Researcher: The target is a Mut7-C RNAse domain-containing protein from Chloroflexota, possibly a single domain of it: MPVARADFGMYTPPLYNRTVDEPCFLVDQNVGKLARWLRLLGYDAAFFTGEDDSRMVKQALAENRIILTRDTAIQYRRVATSGRLKVVTFETEDAEVQMRQLLSRFQLVDFSRPFTRCLEDNSLLRPVDKPAALNRVPAYTFKTQDEFMECPVCCRVYWRGSHWQALERRLARFRHQ

The starting design is a 67-residue minibinder: MRKKRERYEVEMSEKEFFSLLLKLKKRYSKKYVFKLSENMYFVVFYDDDGNEVKIFFSLDIAIAAVR

Predicted starting complex, target first:
Amino acid sequence: MPVARADFGMYTPPLYNRTVDEPCFLVDQNVGKLARWLRLLGYDAAFFTGEDDSRMVKQALAENRIILTRDTAIQYRRVATSGRLKVVTFETEDAEVQMRQLLSRFQLVDFSRPFTRCLEDNSLLRPVDKPAALNRVPAYTFKTQDEFMECPVCCRVYWRGSHWQALERRLARFRHQ
Amino acid sequence: MRKKRERYEVEMSEKEFFSLLLKLKKRYSKKYVFKLSENMYFVVFYDDDGNEVKIFFSLDIAIAAVR
């Protein structure tokens, strides 16, 4: 399984160039978990809610988005084989495998901007002054965090969580071997 | 010059990766862990000057290899 080890990234891209060639995605319903995960990394990932493949293709072309799907027929359309439409077709239904393939293929770690997009509706987040977050987040969160972002559409408030202790515990079992 | 020194995709054991994370934790003043799933994590380190290191990794392949 040599592919999985290519998921590590240690590159820090230049801040000035990151906005020019960022991929934008159109996420099919059969790979729907990818939309939330891509938004978590700061990518523009629209979720396709239409009823048929032709509408999805039209939307992707109009909005210059890369289609993410398990539907194998789309990649064989003339617009896709000509290179005008970009499509990633997944052979697995395992969402974690799908995400790892995307991260490697598009170098998503390098150009990621976490904490910038609403996980629920894809909107760009905006800063919230800490006093304005009072009573909009759990009390412990308000006490311990000093940086808040909000979605201007759904009004959800976001903050940077930490799973550091859990991650350290999970990894520490290997240091004694 | 700095770009030639760093690689953004590196193969290493979980033990080597844990050692790297500890070095980065000591070097960088802030760190954030974003959990995508049970086995997928995204870690960002920041220093006071705004420099950052971003790392994605998956535990399920390494865990399977160890068992």
């Amino acid at each position: 399984m040599p592919v999985a080890r290519a998921d590590f990234g240690m590159y820090t891209p230049p801040l000035y160039n990151r906005t020019v060639d960022e991929p934008c995605f159109l996420v099919d319903q059969n790979v729907g978990k990818l939309a939330r995960w891509l938004r978590l990394l700061g990518y523009d990932a629209a979720f396709f809610t239409g009823e048929d493949d032709s509408r999805m293709v039209k939307q992707a072309l109009a909005e210059n988005r890369i289609i993410l799907t398990r539907d194998t027929a789309i990649q064989y359309r003339r617009v896709a084989t000509s290179g005008r439409l970009k499509v990633v077709t997944f052979e697995t239904e395992d969402a974690e495998v799908q995400m790892r393939q995307l991260l490697s293929r598009f170098q998503l770690v390098d150009f990621s901007r976490p904490f910038t997009r609403c996980l629920e509706d894809n909107s760009l987040l905006r800063p919230v002054d800490k006093p304005a977050a009072l009573n909009r987040v759990p009390a412990y969160t308000f006490k311990t965090q000093d940086e808040f972002m909000e979605c201007p559409v759904c009004c959800r408030v976001y903050w940077r969580g930490s799973h550091w202790q859990a991650l350290e515990r999970r990894l520490a079992r290997f240091r004694h071997q | 010059m700095r770009k030639k020194r760093e690689r953004y995709e590196v193969e290493m054991s979980e033990k080597e990766f844990f050692s790297l994370l500890l070095k980065l934790k000591k070097r960088y003043s802030k760190k954030y862990v974003f959990k995508l799933s049970e086995n997928m994590y995204f870690v960002v380190f920041y220093d006071d000057d705004g420099n950052e290191v971003k790392i994605f990794f998956s535990l399920d392949i390494a865990i399977a290899a160890v068992r």

How does it sit?

Modeller: All structures and outcomes here are computed predictions, not measurements. The binder's helix lies against target W164, L171 and F174. Its strands cover target W37, L40, M99, L103 and V109, and a loop reaches target R170.

Researcher: What about a mutant with K to Q at position 3, M to Y at 12 and E to Q at 38, all in loops, plus E to F at strand position 52?

Modeller: Predicted affinity is lower, and the placement is uncertain. Only E38 has steady contacts beforehand, including a salt bridge to target R170. Glutamine lacks that charge, though any of the substitutions could be responsible.

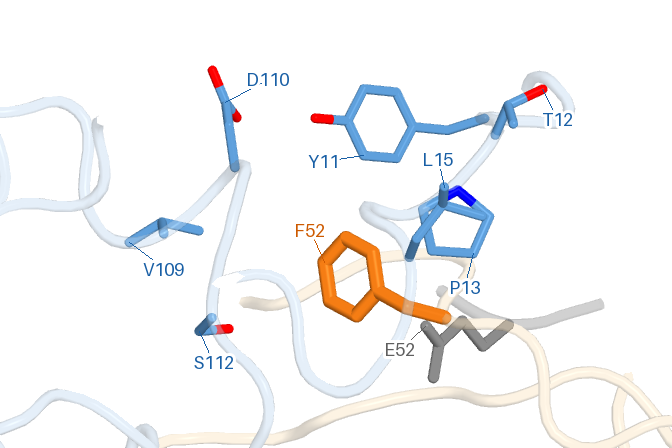
E to F at 52 near target Y11, T12 and D110, with the old side chain gray, the new one orange and target residues blue. These views use one predicted model apiece and draw its polar contacts as dashes; the text counts only contacts that most of the models share.

Researcher: And F to L at strand position 42?

Modeller: Predicted affinity rises, making this the current lead. The ring contacts target V109, S112 and P114; leucine keeps P114 and reaches L41 as the binder shifts. A smaller hydrophobic side chain may fit better here.

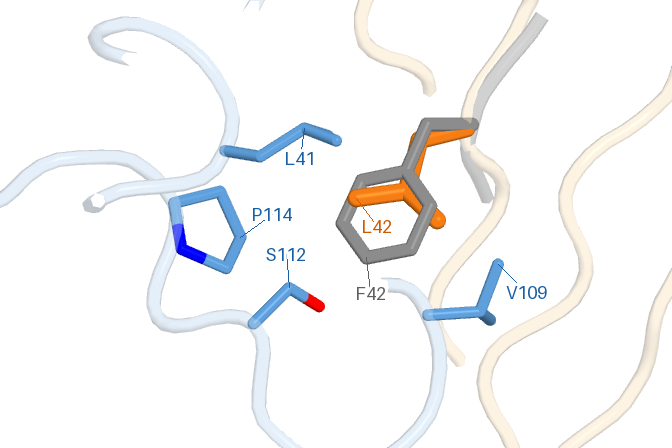
F to L at 42, with target L41, V109, S112 and P114.

Researcher: K to I at 31 and F to E at 34, on the second strand?

Modeller: The pair comes out far behind in the prediction, without a reliable placement. In the lead, K31 touches target W164, and F34 touches target L40, P114 and R160. Charge beside that leucine and proline may be costly.

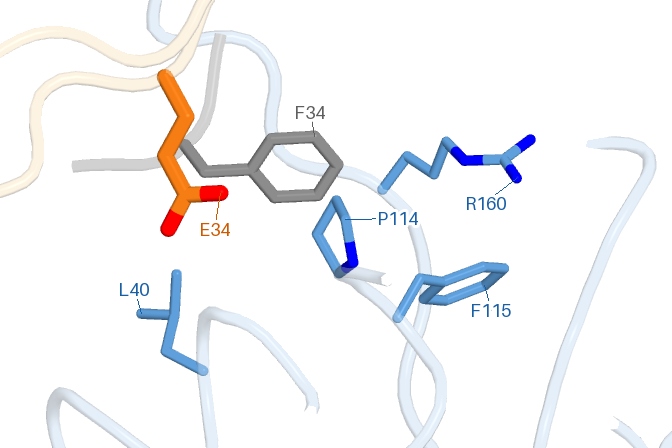
F to E at 34, overlaid on the earlier pose, with target L40, P114 and R160.

Researcher: R to Y at 7, V to F at 10 and K to V at 54 in the strands, with K to R at helix position 23?

Modeller: Predicted affinity falls sharply. The binder moves, with F10 reaching target F8 and R23 grazing target D7. Y7 trades a salt bridge with target D110 for contact with P14, and V54 cannot make lysine's hydrogen bonds to the target backbone. Those polar losses may outweigh the gains.

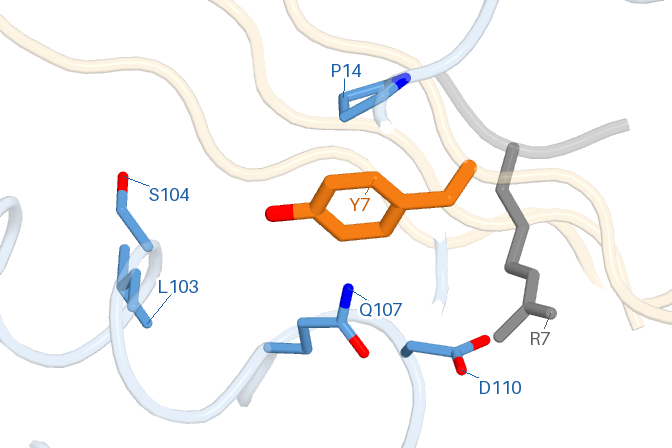
R to Y at 7, the old binder overlaid on the new pose, with target P14, Q107 and D110.

Researcher: E to L at helix position 14, with K to Y at 31?

Modeller: These are expected to hurt badly, and no dependable pose emerges. Leucine cannot keep E14's salt bridges to target R170 and R173, but the new ring where K31 meets target W164 could also matter.

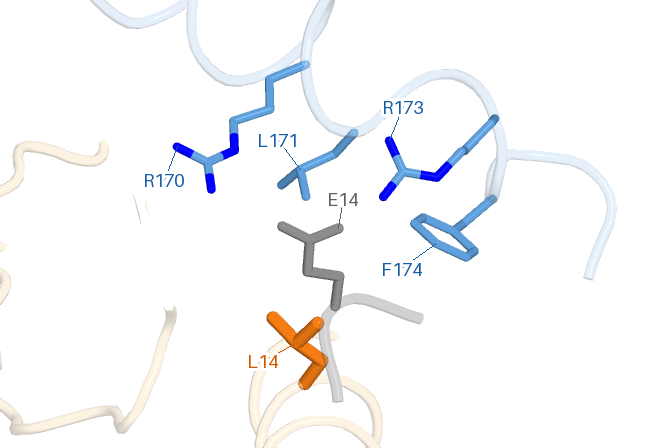
E to L at 14, overlaid on the earlier pose, with target R170, R173 and F174.

Researcher: K to M at 15, E to D at 38, F to Y at 45 and F to V at 56?

Modeller: Predicted affinity is much lower, with the pose unresolved. In the lead, these residues contact target F174, R170, W164 and L103, respectively. Shrinking strand residue F56 may leave a hydrophobic gap, though its effect is not isolated.

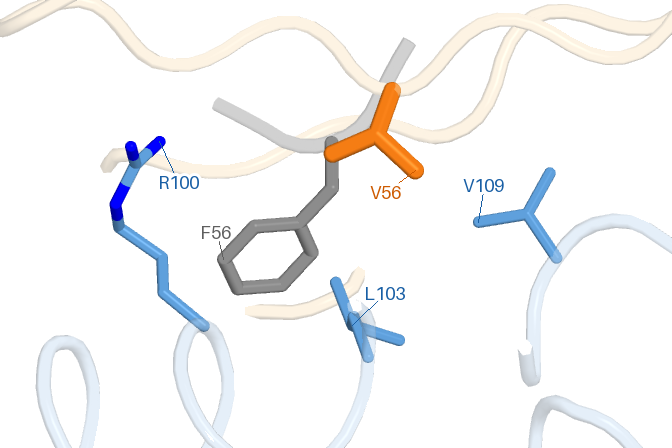
F to V at 56, with target R100, L103 and V109.

Researcher: V to I at 10, Y to E at 32, K to E at 35 and L to F at 36, all in strands?

Modeller: This mutant comes out ahead in the prediction and becomes the current lead. The binder shifts: I10 reaches target F8, E32 adds a salt bridge to target R160, and E35 leaves target H163. F36 retains target W37, L40 and L41 but loses M99. Acids plausibly suit this arginine-rich surface, although the credit cannot be divided.

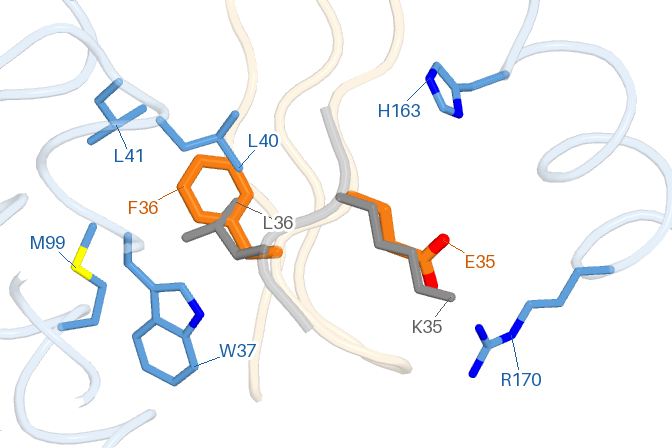
L to F at 36 and K to E at 35, with target W37, L40, L41, H163 and R170.

Researcher: L to A at helix position 22, and V to I at strand position 66?

Modeller: Predicted affinity drops steeply. The binder repositions, losing L22's contact with target R175 and V66's with target F8. Both sites may depend on a close fit.

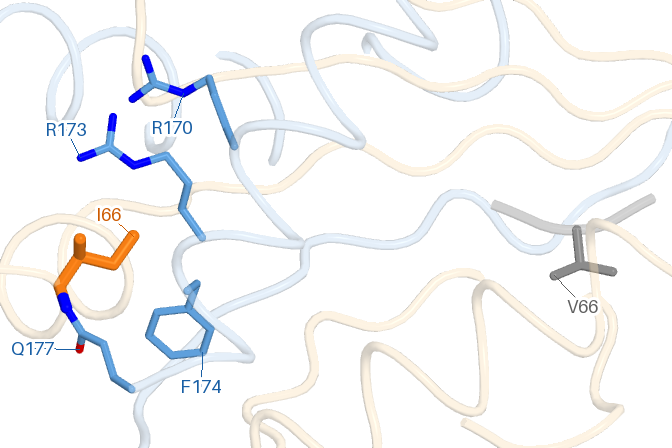
V to I at 66, the old binder overlaid on the new pose, with target R170, R173 and F174.

Researcher: I to L at 10, with Y to F at strand position 41?

Modeller: The prediction puts this far behind. L10 loses target F8. F41 still lies against target L167 and R170, but lacks the hydroxyl for hydrogen bonding to R170. Either loss might matter.

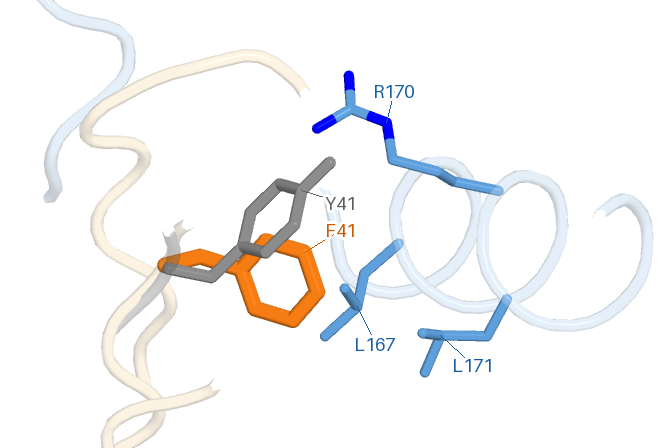
Y to F at 41, with target L167, R170 and L171.

Researcher: R to Y at 7, now with K to S at 54?

Modeller: Predicted affinity is far lower, and the placement is unreliable. In the lead, R7 touches target Q107, while K54 hydrogen-bonds to target D110 and S112. Serine may be too short, but both mutants replacing K54 also carry Y7, so the blame is unclear.

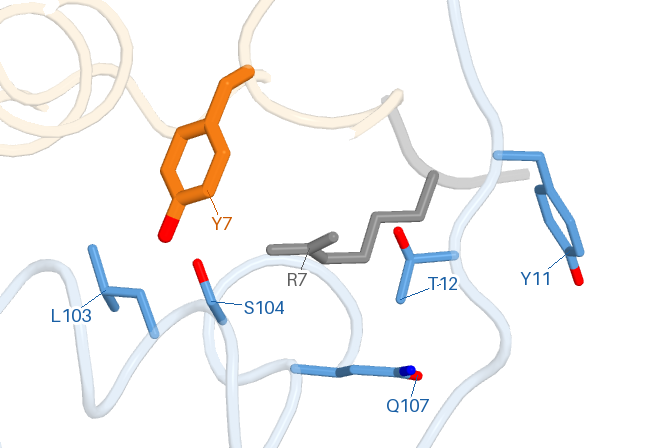
R to Y at 7, overlaid on the earlier pose, with target Y11, T12 and Q107.

Researcher: F to T at helix position 17, and N to D at loop position 39?

Modeller: They are expected to hurt greatly, leaving no trustworthy pose. N39 hydrogen-bonds to target R170, and aspartate might be repelled by nearby target E96. F17 has no steady target contact but may support the fold.

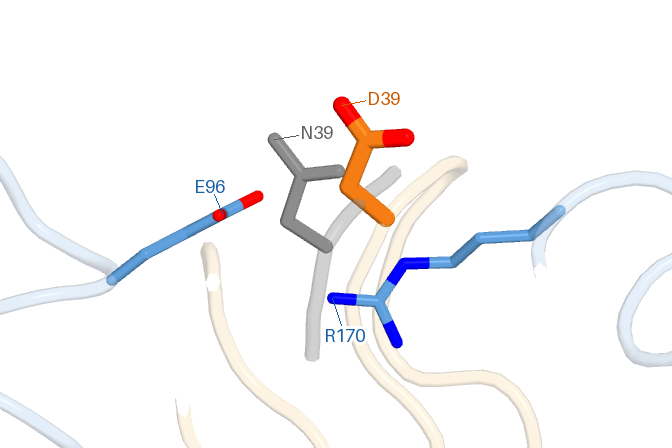
N to D at 39, with target E96 and R170.

Researcher: I to V at strand position 61 alone?

Modeller: Predicted affinity is about the same, so the lead stays. Both side chains rest against target R100, suggesting the extra carbon adds little.

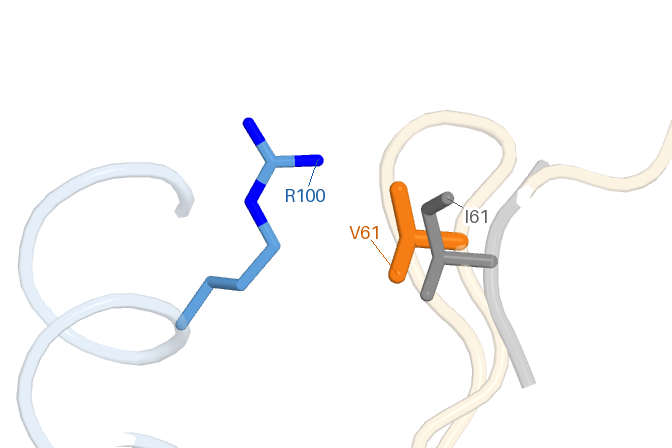
I to V at 61, with target R100.

Researcher: That substitution together with L to F at 22?

Modeller: Predicted affinity falls a long way. V61 keeps target R100, but F22 loses target R175, and the shifted binder gives up hydrogen bonds from Y41 and K54. Since V61 alone is neutral, the bulky ring is the likely cause.

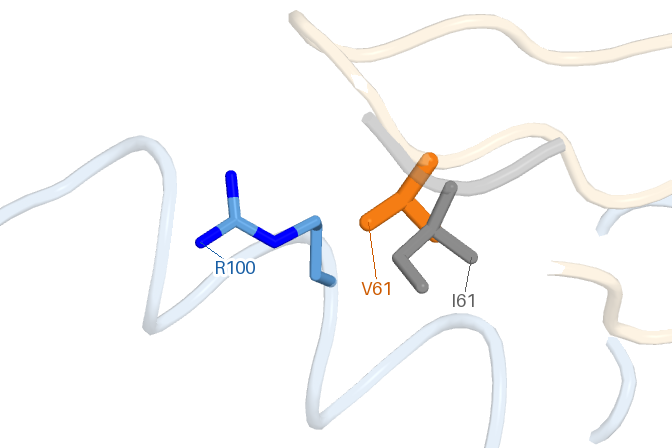
I to V at 61, the old binder overlaid on the new pose, with target R100.

Researcher: F to S at 34, with N to R at 39?

Modeller: This comes out behind in the prediction. R39 swaps a hydrogen bond with target R170 for a salt bridge to E96, and S34 moves from target P114 to L40. As with glutamate, losing the hydrophobic ring at 34 may be the cost.

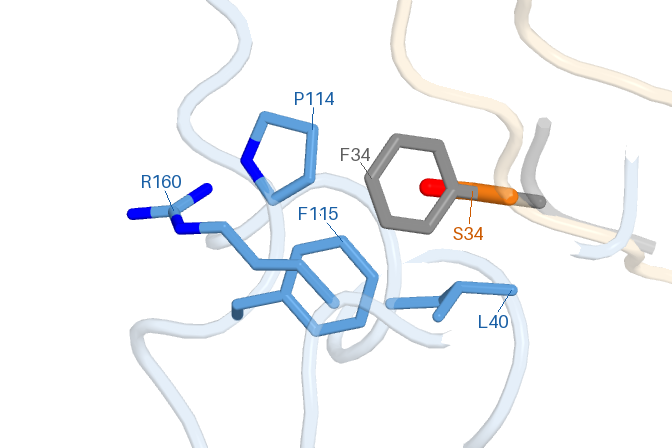
F to S at 34, with target L40, P114 and R160.

Researcher: K to L at 31, and M to V at strand position 40?

Modeller: Predicted affinity is much lower. L31 loses target W164. Methionine spans target W37, E96 and M99, whereas valine touches only E96, probably lacking the reach.

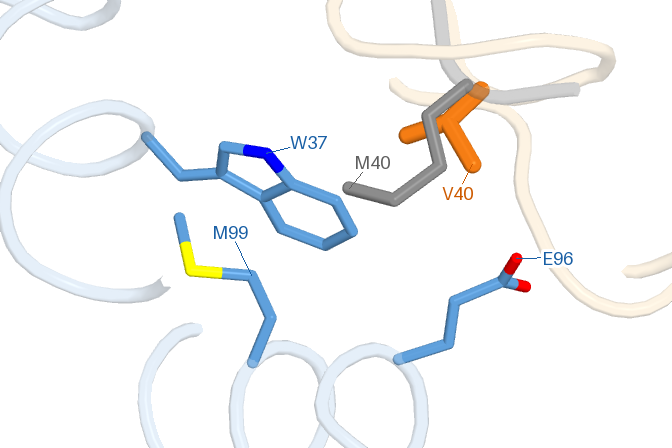
M to V at 40, with target W37, E96 and M99.

Researcher: I to M at 10, with E to D at 38?

Modeller: The prediction has this well behind. D38 makes a backbone hydrogen bond to target R170, which E38 only grazes. However, the binder shifts, M10 loses target F8, and Y41's hydrogen bond disappears, which may outweigh that gain.

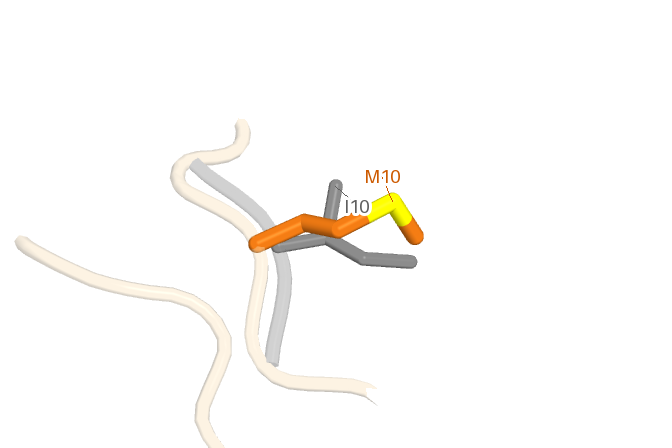
I to M at 10, the old binder overlaid on the new pose, with no target residue close enough to draw.

Researcher: K to V at 31, and S to A at strand position 58?

Modeller: Predicted affinity is higher, and this becomes the current lead. V31 keeps target W164, while position 58 goes from brushing target E96 to brushing R100. These contacts do not explain the gain. Isoleucine, tyrosine and leucine at 31 each come with other substitutions, so valine's advantage is unproven.

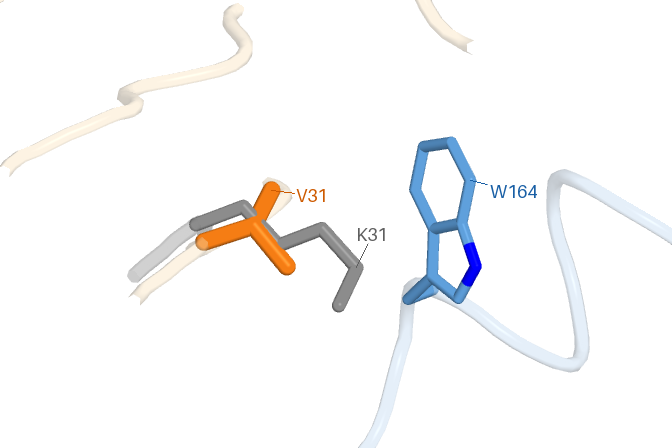
K to V at 31, with target W164.

Researcher: N to K at 39, with I to V at 61?

Modeller: Predicted affinity rises, so both are kept. V61 stays against target R100, and K39 has no steady contact where N39 grazes target R170. Elsewhere, binder R27 gains a salt bridge to target D7, while E38 loses one to R170. V61's neutrality in the previous lead points toward lysine, but the mechanism is unclear.

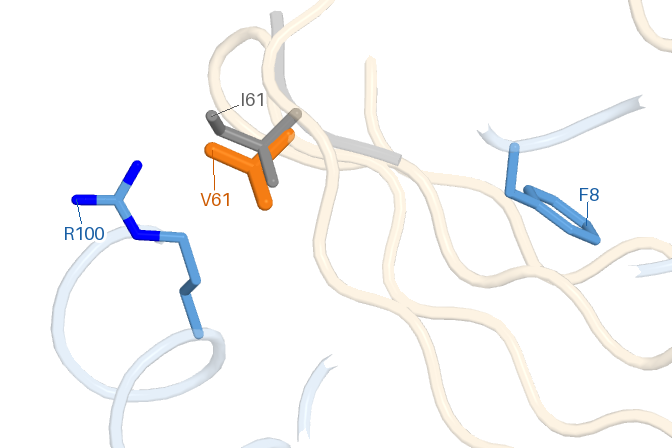
I to V at 61, with target F8 and R100.

Researcher: Which design is best overall?

Modeller: This last mutant, which comes out far ahead of the start in the prediction and has a confidently modelled interface: MRKKRERYEIEMSEKEFFSLLLKLKKRYSKVEVFEFSEKMYLVVFYDDDGNEVKIFFALDVAIAAVR

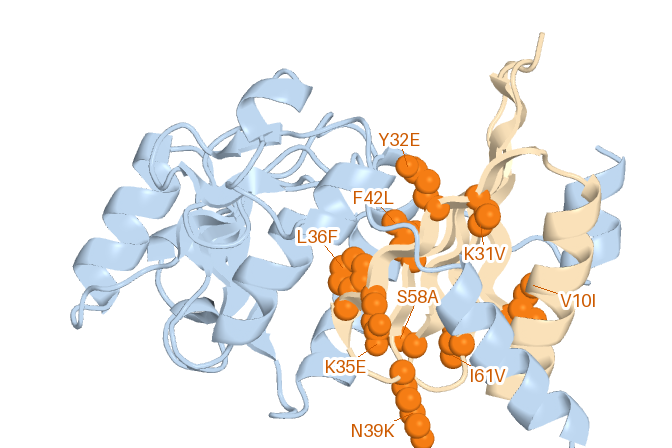
The final complex, with the target pale blue, the binder pale orange and side chains that differ from the start as orange spheres.

Researcher: What does this target want from a binder?

Modeller: The predictions favor broad hydrophobic coverage. Binder F36 and a long M40 cover the target's W37 patch, F34 meets target P114, and F56 meets target L41, L103 and V109. Binder F18, L21, V31 and V33 line the target helix from W164 to F174, while Y8, I10 and V66 gather around target F8. Leucine is preferred to phenylalanine at binder position 42.

Polar partners complete the modelled interface: binder R7 for target D110, R27 for D7, E32 for R160, Y41's hydroxyl for R170 and K54 for S112.

The predictions argue against a ring at binder position 22. Less certainly, because these substitutions come in groups, they disfavor polar residues at 34, shortening 40, 54 or 56, and replacing I10 or Y41, even with close relatives.